# Recognition of a Legionella HPt domain by a helical minibinder

Target, an HPt domain-containing protein from Legionella: MSKLGQVSSKDNIRSSDEAEKKQLGTDLPSSEEELFLLDPYPLLDIDAGLANLGDASILHELLNIMTKQELPTELSEIQAAYTELDWDKIEKLAHKMKSGALYCGTIRLKLACQYLERYRKAGYTKLLNELYFQLIRVANETKQSINNWISTNLESPN

Starting binder, 84 residues: GRTKRLIEAARKETNFLRKMQLLFQAIRAYVDAPGAGSPESNENAREILELLKELEATVKDEDLADFAKLIIRIFKRLVKEKNQ

Predicted starting complex, target first:
């Protein structure tokens, strides 16, 4: 009887998969195409970070920690989770990375994390691989942007 | 030493961001100090962690609480690395 084992629990994916008319849900853009339109968002917005933290010395210390410790570790952990296709762990790690990006002015990274986390949390599956690779690419670009900023802006804590 | 003095200054500070700045300085001093695993080093790490957890638990702004939670994660990793 089973046309395919996957079909028996509910009707075919064709029957229910587009009920939302491509509206994606909470903290997601209106369409799937917009999930990948991150270029307008800066990798590092120092003014936003200063507005959030209120102190340039704090921001500088956080950015240094982010590029030297936090991002390399998070990249290693999420890549290990991807090797196992552990999407629950990937979702949790993306949420954790989003929380870190929220205050440092790393806007593009925040969105890449948010879109992967929320897309998975909403139960979608089609674009998970693409969103994962976007997150990896953006995280590496963010790390490079922070490193460039630190090297060209000698800290002046006074 | 210096780590302990920064911890005590942070303990007395009541403004969230100033306390976080002092805790950042204490974390840097802790990491840079010699004597990994000594009783003084371990006590300093414990006190820094306690103050960070207190901040996370008492601040009303959810975004600031999430920020404190991030710093706790980072600090726990730094302690683990120092004690290896």
């Amino acid at each position: 009887m089973s046309k395919l084992g996957q079909v028996s629990s509910k009707d075919n994916i064709r029957s229910s998969d587009e009920a939302e008319k491509k509206q994606l849900g909470t903290d997601l853009p209106s369409s799937e195409e917009e999930l990948f339109l991150l270029d307008p968002y800066p990798l590092l917005d120092i003014d936003a970070g200063l507005a959030n933290l209120g102190d340039a010395s704090i921001l500088h210390e956080l950015l240094n920690i982010m590029t030297k410790q936090e991002l390399p570790t998070e990249l290693s952990e999420i890549q290990a989770a991807y090797t196992e296709l552990d999407w629950d762990k990937i979702e949790k790690l993306a949420h954790k990375m989003k929380s870190g990006a929220l205050y440092c002015g790393t806007i593009r990274l925040k969105l890449a994390c948010q879109y992967l986390e929320r897309y998975r949390k909403a139960g979608y599956t089609k674009l998970l691989n693409e969103l994962y690779f976007q997150l990896i690419r953006v995280a590496n670009e963010t790390k490079q942007s922070i490193n460039n900023w630190i090297s060209t802006n000698l800290e002046s804590p006074n | 030493g210096r780590t302990k003095r920064l911890i005590e200054a942070a303990r007395k500070e009541t403004n969230f961001l100033r306390k976080m700045q002092l805790l950042f300085q204490a974390i840097r001093a802790y990491v840079d100090a010699p004597g990994a695993g000594s009783p003084e080093s371990n006590e300093n790490a414990r006190e820094i962690l306690e103050l960070l957890k207190e901040l996370e638990a008492t601040v009303k702004d959810e975004d600031l609480a999430d920020f404190a939670k991030l710093i706790i994660r980072i600090f726990k990793r730094l302690v683990k690395e120092k004690n290896q």

The site on the target is mostly helical. It offers nonpolar side chains, including L53, I58, L62, I65 and L102, along with the loop residue Y103. E61, E70 and E74 supply negative charge, while H95 and K96 lie on the same helical stretch as the small residues S99 and G100.

Every structure and binding outcome described here is computed rather than measured. Each trial mutates the running best, which at first is the starting binder.

## Trial 1: R28L + L70Y

R28 lies on binder helix 2 and L70 on helix 4. Their original contacts are unknown, because the starting binder cannot be placed reliably on the target. Our model suggests that R28L + L70Y greatly enhances recognition, and the variant becomes the running best.

L28 rests against target E61, and Y70 against target E70, S99 and G100. The small side chain of S99 and the absence of one at G100 probably leave room for a broad ring, though this trial cannot divide the credit between the mutations.

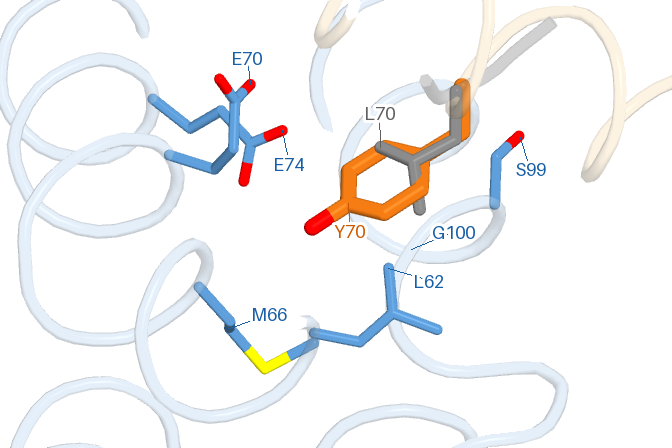
L70Y, with the old side chain in gray, the new one in orange and target residues, including E70, S99 and G100, in blue. Dashes in these pictures mark polar contacts in a single prediction; only those that persist from model to model count as bonds in the text.

## Trial 2: Y70L

This reversal removes the binder tyrosine that covers target E70, S99 and G100. Once it is made, binding is expected to fall sharply relative to the running best, so Y70 stays.

Leucine reaches only G100, and binder F24 loses contact with target E61. The single mutation isolates the value of the tyrosine: a smaller aliphatic side chain apparently cannot span the same surface.

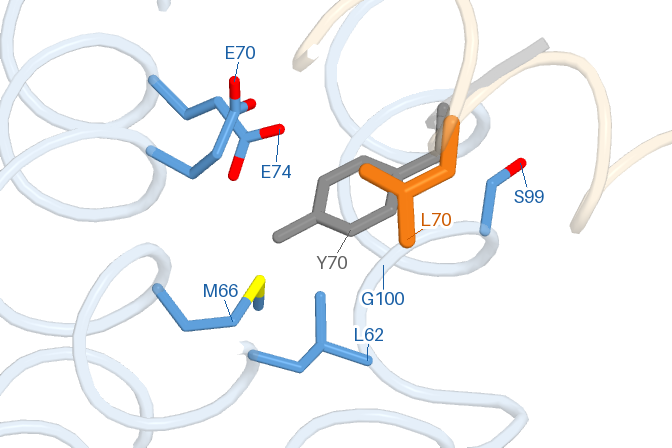
Y70L beside target E70, S99 and G100.

## Trial 3: L64F

L64, on binder helix 4, lies against target Y103. With L64F, predicted affinity is maintained, and the running best keeps its leucine.

Phenylalanine meets the same tyrosine and finds no additional partner. Either nonpolar side chain seems sufficient here, with no evident reward for pairing two aromatic rings.

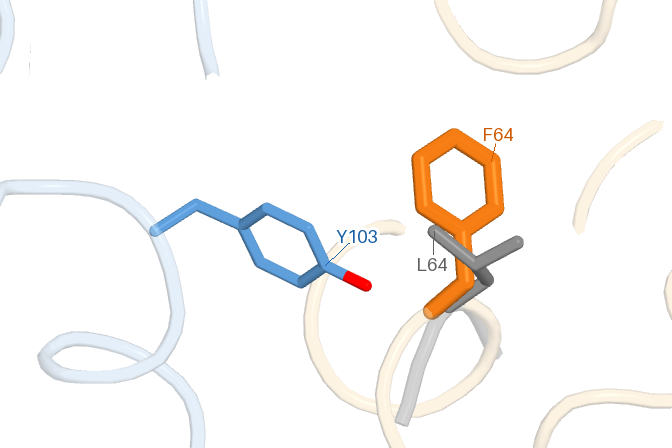
L64F beside target Y103.

## Trial 4: Q21R + F67Y + Y70L

On binder helix 2, Q21 hydrogen-bonds to the backbone of target L53 and touches I58. On helix 4, F67 contacts target L53 and Y103, while Y70 covers E70, S99 and G100. The model suggests that the combination strongly hinders recognition, and it is set aside.

R21 lies along target L53, G54 and I58 without the hydrogen bond. Y67 keeps both partners, but L70 only grazes target E70 and G100. Since Y70L is very costly alone, it could explain the result without help from the other mutations.

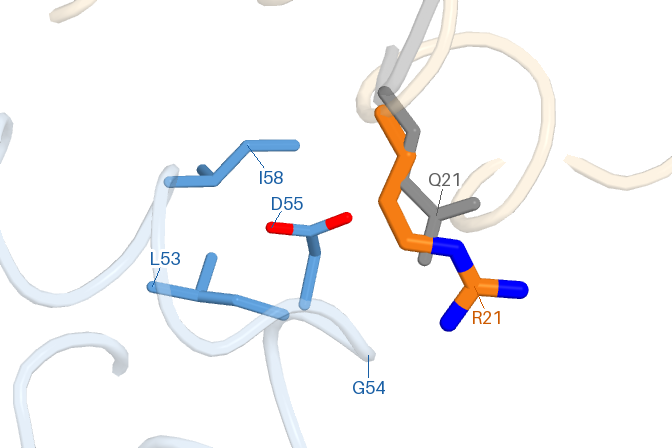
Q21R with target L53, G54, D55 and I58.

## Trial 5: L28F

Binder L28 sits against target E61. With phenylalanine in its place, binding is expected to increase relative to the running best, and L28F is carried forward.

The ring reaches target I58 as well as E61. Elsewhere, binder L17 gains contact with target L53, while binder F24 leaves E61 and binder R73 loses a salt bridge to target E74. Broader nonpolar coverage plausibly outweighs these losses.

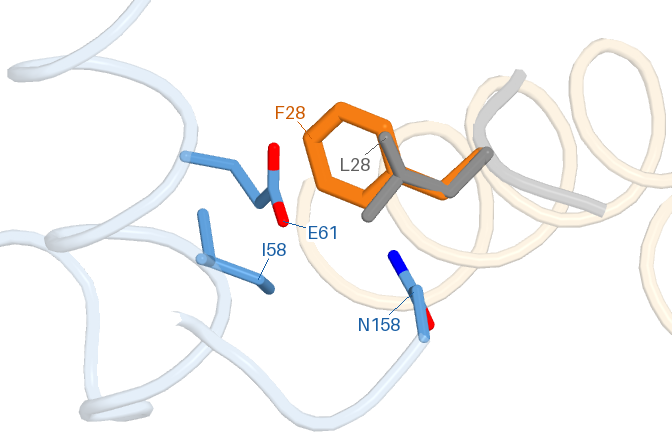
L28F with target I58 and E61.

## Trial 6: D66N + R73V + R77F

All three positions are on binder helix 4. D66 hydrogen-bonds to target H95, R73 lies against the similarly charged target K96, and R77 touches target Q69 while forming a salt bridge with E70. Predicted affinity is much worse for this variant, and the running best stands.

N66 merely brushes H95 and S99, V73 hardly reaches K96, and F77 retains only Q69. Binder Y70 also loses target E70. Any relief of charge repulsion seems too small to repay the lost polar interactions, although the individual costs are unresolved.

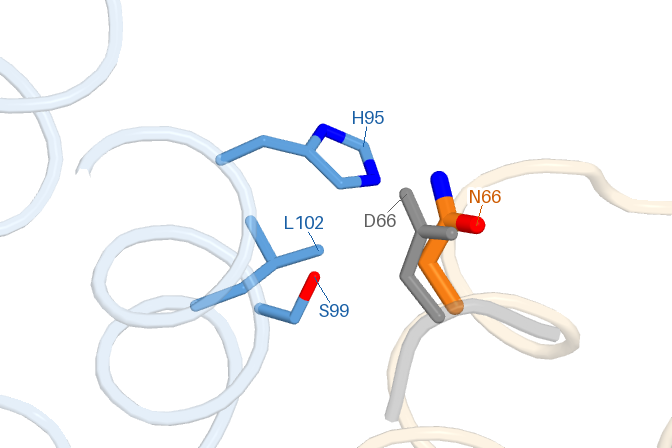
D66N near target H95, S99 and L102.

## Trial 7: L17T + E81H

L17, on binder helix 2, contacts target L53, whereas E81, on helix 4, only skims target Q69. Our model suggests that L17T + E81H hinders recognition, so neither is kept.

Neither new residue holds a steady contact with the target. Threonine may be too short to replace the leucine, which seems the likelier source of the loss, but E81H could also contribute.

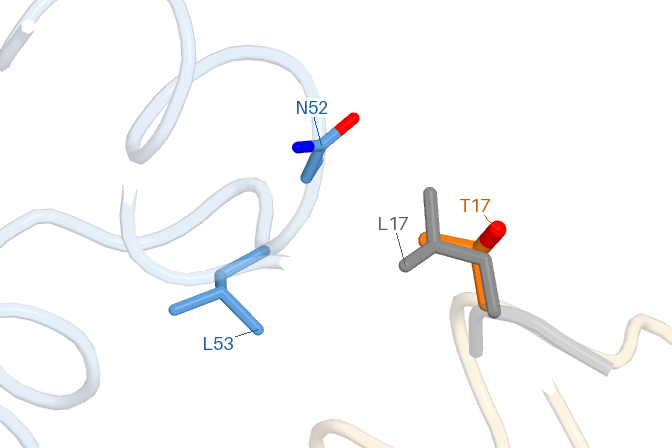
L17T near target N52 and L53.

## Trial 8: F67N + Y70R + R77K

Along binder helix 4, F67 meets target L53 and Y103, Y70 covers target E70, S99 and G100, and R77 engages target Q69 and E70. Once these mutations are made, binding is expected to decrease steeply, and the running best is unchanged.

The variant has no reliable placement on the target, so its contacts cannot be described. Replacing two aromatic rings with polar groups probably removes much of the surface that seats this helix.

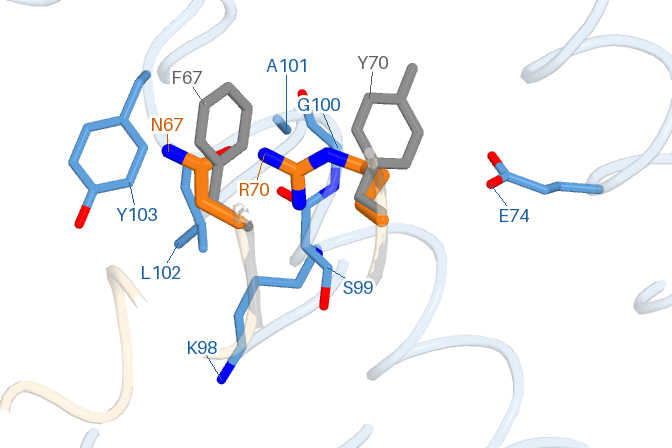
Y70R and F67N laid onto the earlier design's pose, with target residues including S99, G100 and Y103.

## Trial 9: F24L + D32H + R73K

On binder helix 2, F24 contacts target I58 and L62, and D32 has no stable partner. On helix 4, R73 sits against target K96. Predicted affinity improves, and all three mutations enter the running best.

L24 retains I58 and L62, H32 hydrogen-bonds to target E61, and K73 forms a salt bridge with target E70. Binder L17 shifts from target L53 to Y103. Binder Q21 moves its hydrogen bond to the backbone of target N52 and now touches L53 in place of I58. Better matching to the target's acidic residues is a reasonable explanation, but no single mutation can be credited.

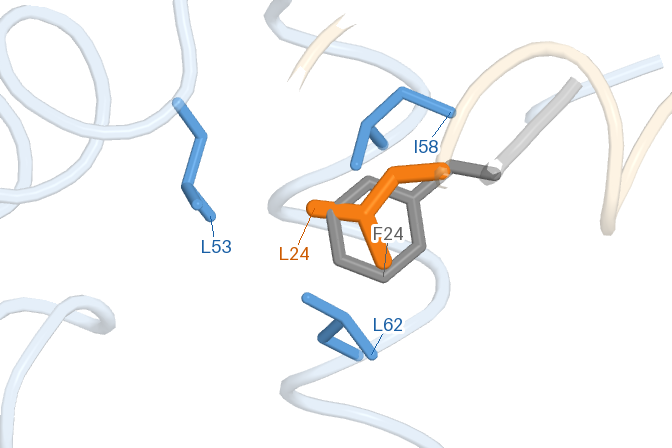
F24L among target L53, I58 and L62.

## Trial 10: Q25H

Q25, on binder helix 2, leans on target I58. The model suggests that Q25H has little effect on recognition, and glutamine is retained.

Histidine keeps I58 and also reaches the target loop residue D55. An added contact need not help, perhaps because it yields only as much as it costs to displace water from polar groups.

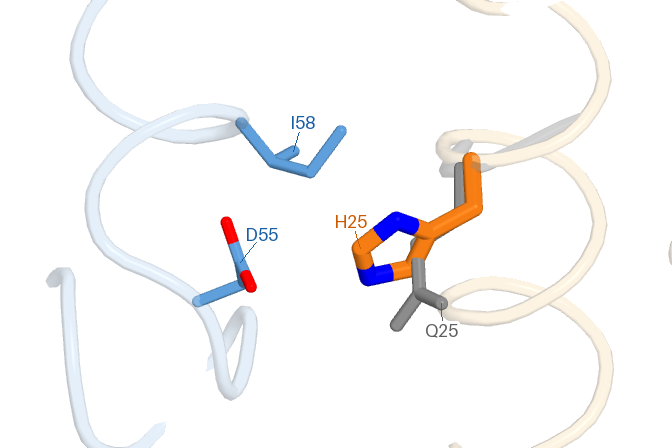
Q25H beside target D55 and I58.

## Trial 11: D63E

D63, on binder helix 4, touches target L102. With the longer glutamate, binding is expected to stay level with the running best, which is left as it is.

E63 still meets L102, although binder L17 loses target Y103 and binder Y70 loses target S99. The position appears to accept either acidic side chain, and those small rearrangements carry no evident net cost.

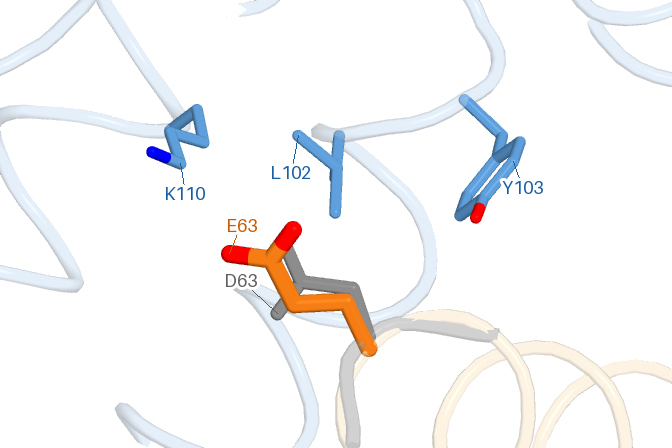
D63E with target L102, Y103 and K110.

## Trial 12: Q21H + F28M

Binder Q21 bonds to the backbone of target N52 and touches L53. In the running best, F28 spans target I58, E61, L62 and I65. Predicted affinity worsens greatly with Q21H + F28M, and the pair is dropped.

H21 makes only glancing contacts with target L53, G54, D55 and I58, and M28 scarcely reaches I58. Binder H32 loses its bond to target E61, and binder L17 leaves Y103. Helix 2 seems to loosen along its length, though either mutation, or both, could be responsible.

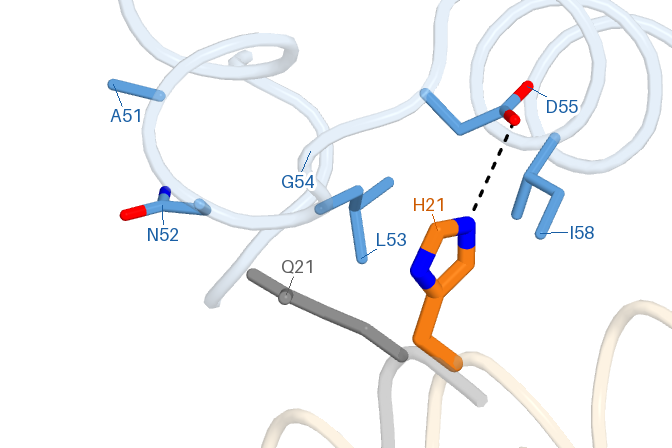
Q21H with target N52, L53, G54, D55 and I58.

## Trial 13: Y70G + L78F

Binder Y70 covers target E70, S99 and G100, while L78, farther along helix 4, only brushes target I65. Our model suggests that Y70G + L78F severely hinders recognition, so the running best stands.

F78 settles against I65, but glycine makes no lasting contact. Binder L17, H32 and I74 lose their interactions with target Y103, E61 and E70, respectively. Removal of the tyrosine is the probable cause, in keeping with trial 2, and glycine may also destabilize the helix.

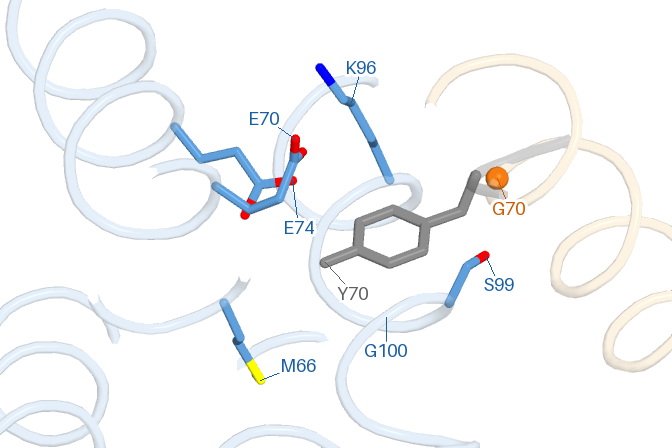
Y70G opposite target E70, K96, S99 and G100.

## Trial 14: L17S + F67L

Binder L17 and F67 both contact target Y103, and F67 also reaches L53. Once both are mutated, binding is expected to decrease relative to the running best, and neither change is kept.

S17 has no steady partner, and L67 holds only Y103. Binder M20 and D66 gain packing against target Y103 and H95, but binder D63, L64 and Y70 lose target L102, Y103 and E70, respectively. The smaller side chains probably fill the region around Y103 less well.

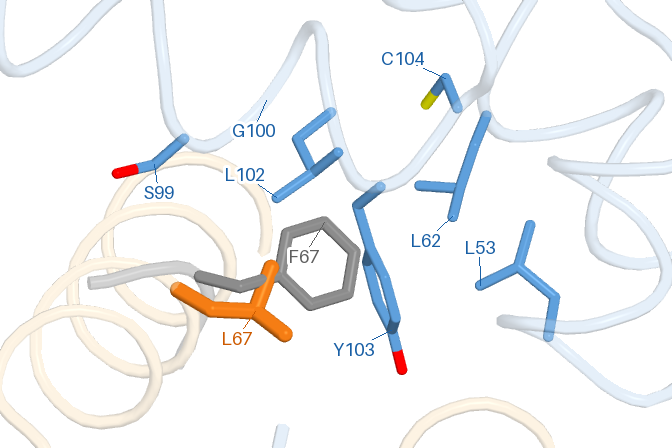
F67L with target L53, L102 and Y103.

## Trial 15: Q21K + I74L

Binder Q21 hydrogen-bonds to the backbone of target N52 and contacts L53. I74, on binder helix 4, rests against target I65 and E70. Predicted affinity worsens with this pair, which is not carried forward.

L74 keeps both partners, while K21 touches L53 without the hydrogen bond. Binder K73 loses its salt bridge, and binder L17 and F67 lose target Y103 and L53, respectively. New packing of binder H32 on target E61 and binder Y70 on target K96 apparently fails to compensate. The missing backbone bond may matter, but so may the altered branching at position 74.

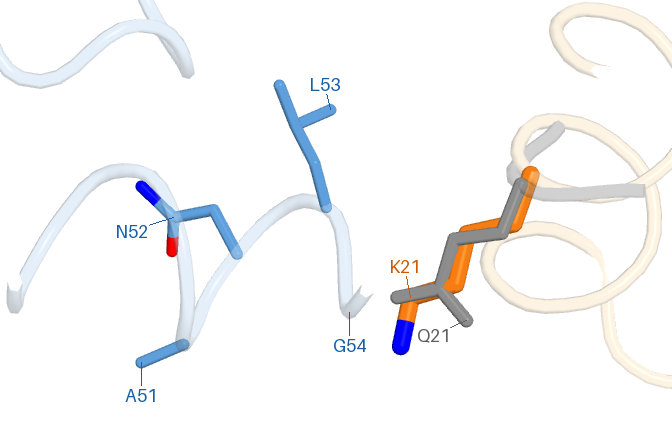
Q21K beside target A51, N52, L53 and G54.

## Trial 16: H32R

Binder H32 hydrogen-bonds to target E61. The model suggests that H32R leaves recognition essentially unaffected, and histidine stays.

Arginine forms a salt bridge with the same glutamate. Either form of polar pairing seems adequate, possibly because the added attraction is offset by the cost of ordering and desolvating a long charged side chain.

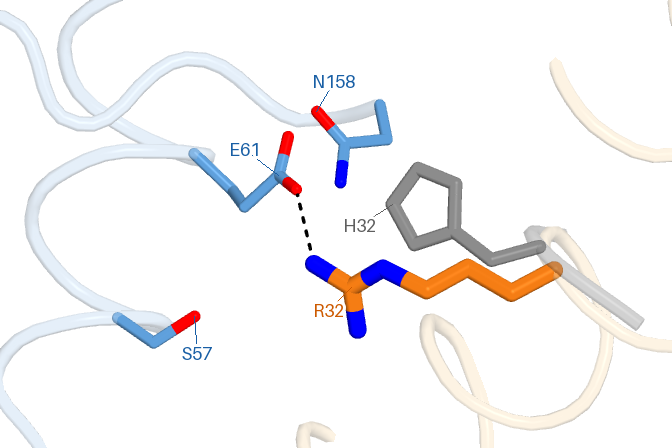
H32R near target S57 and E61.

## Trial 17: L17K

Binder L17 lies against target Y103. With lysine there, binding is expected to stay level with the running best, which keeps its leucine.

K17 rests against target N52 instead. Its long hydrocarbon stem may preserve a contact that the shorter threonine and serine cannot, although both of those appear only alongside other mutations.

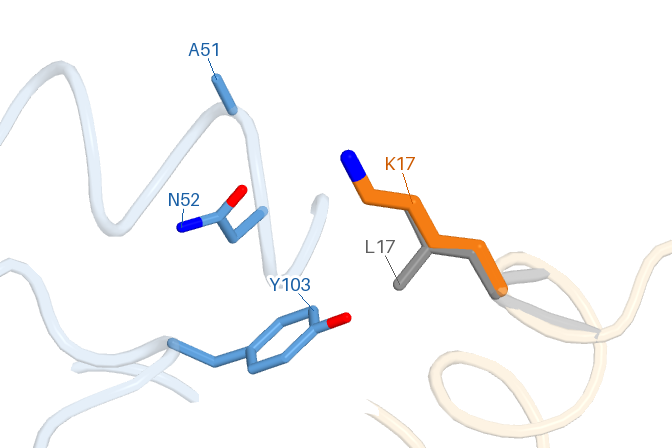
L17K with target A51, N52 and Y103.

## What the target asks of a binder

The best design overall is the variant from trial 9: GRTKRLIEAARKETNFLRKMQLLLQAIFAYVHAPGAGSPESNENAREILELLKELEATVKDEDLADFAKYIIKIFKRLVKEKNQ

It differs from the start by F24L + R28F + D32H + L70Y + R73K. It is predicted to bind far better, with a confidently modelled interface built from helices 2 and 4.

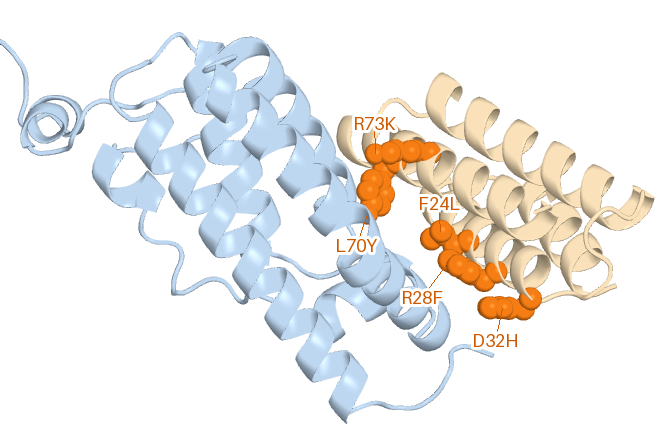
The whole final complex, with the target in pale blue, the binder in pale orange and the side chains that differ from the start as orange spheres.

The predictions favor an aromatic anchor on each of these helices, and single mutations support both. Tyrosine at binder position 70 covers target E70, S99 and G100, and phenylalanine at 28 spreads over target I58, E61, L62 and I65. Around them, binder L24, L64, F67 and I74 supply further nonpolar packing. Position 64 accepts leucine or phenylalanine, while the case for F67 rests on combined mutations.

The favored designs also give the target's polar groups suitable partners: binder Q21 for the backbone at N52, D66 for H95, histidine or arginine at 32 for E61, and K73 and R77 for target E70. Their individual contributions are less certain, because these interactions are gained or lost in groups. There is latitude at binder positions 17 (leucine or lysine), 25 (glutamine or histidine) and 63 (aspartate or glutamate).

The predictions argue most clearly against shrinking Y70. They also disfavor combinations that give up the rings at binder positions 28 or 67, replace Q21, put a short polar residue at 17, or strip the charged contacts from helix 4.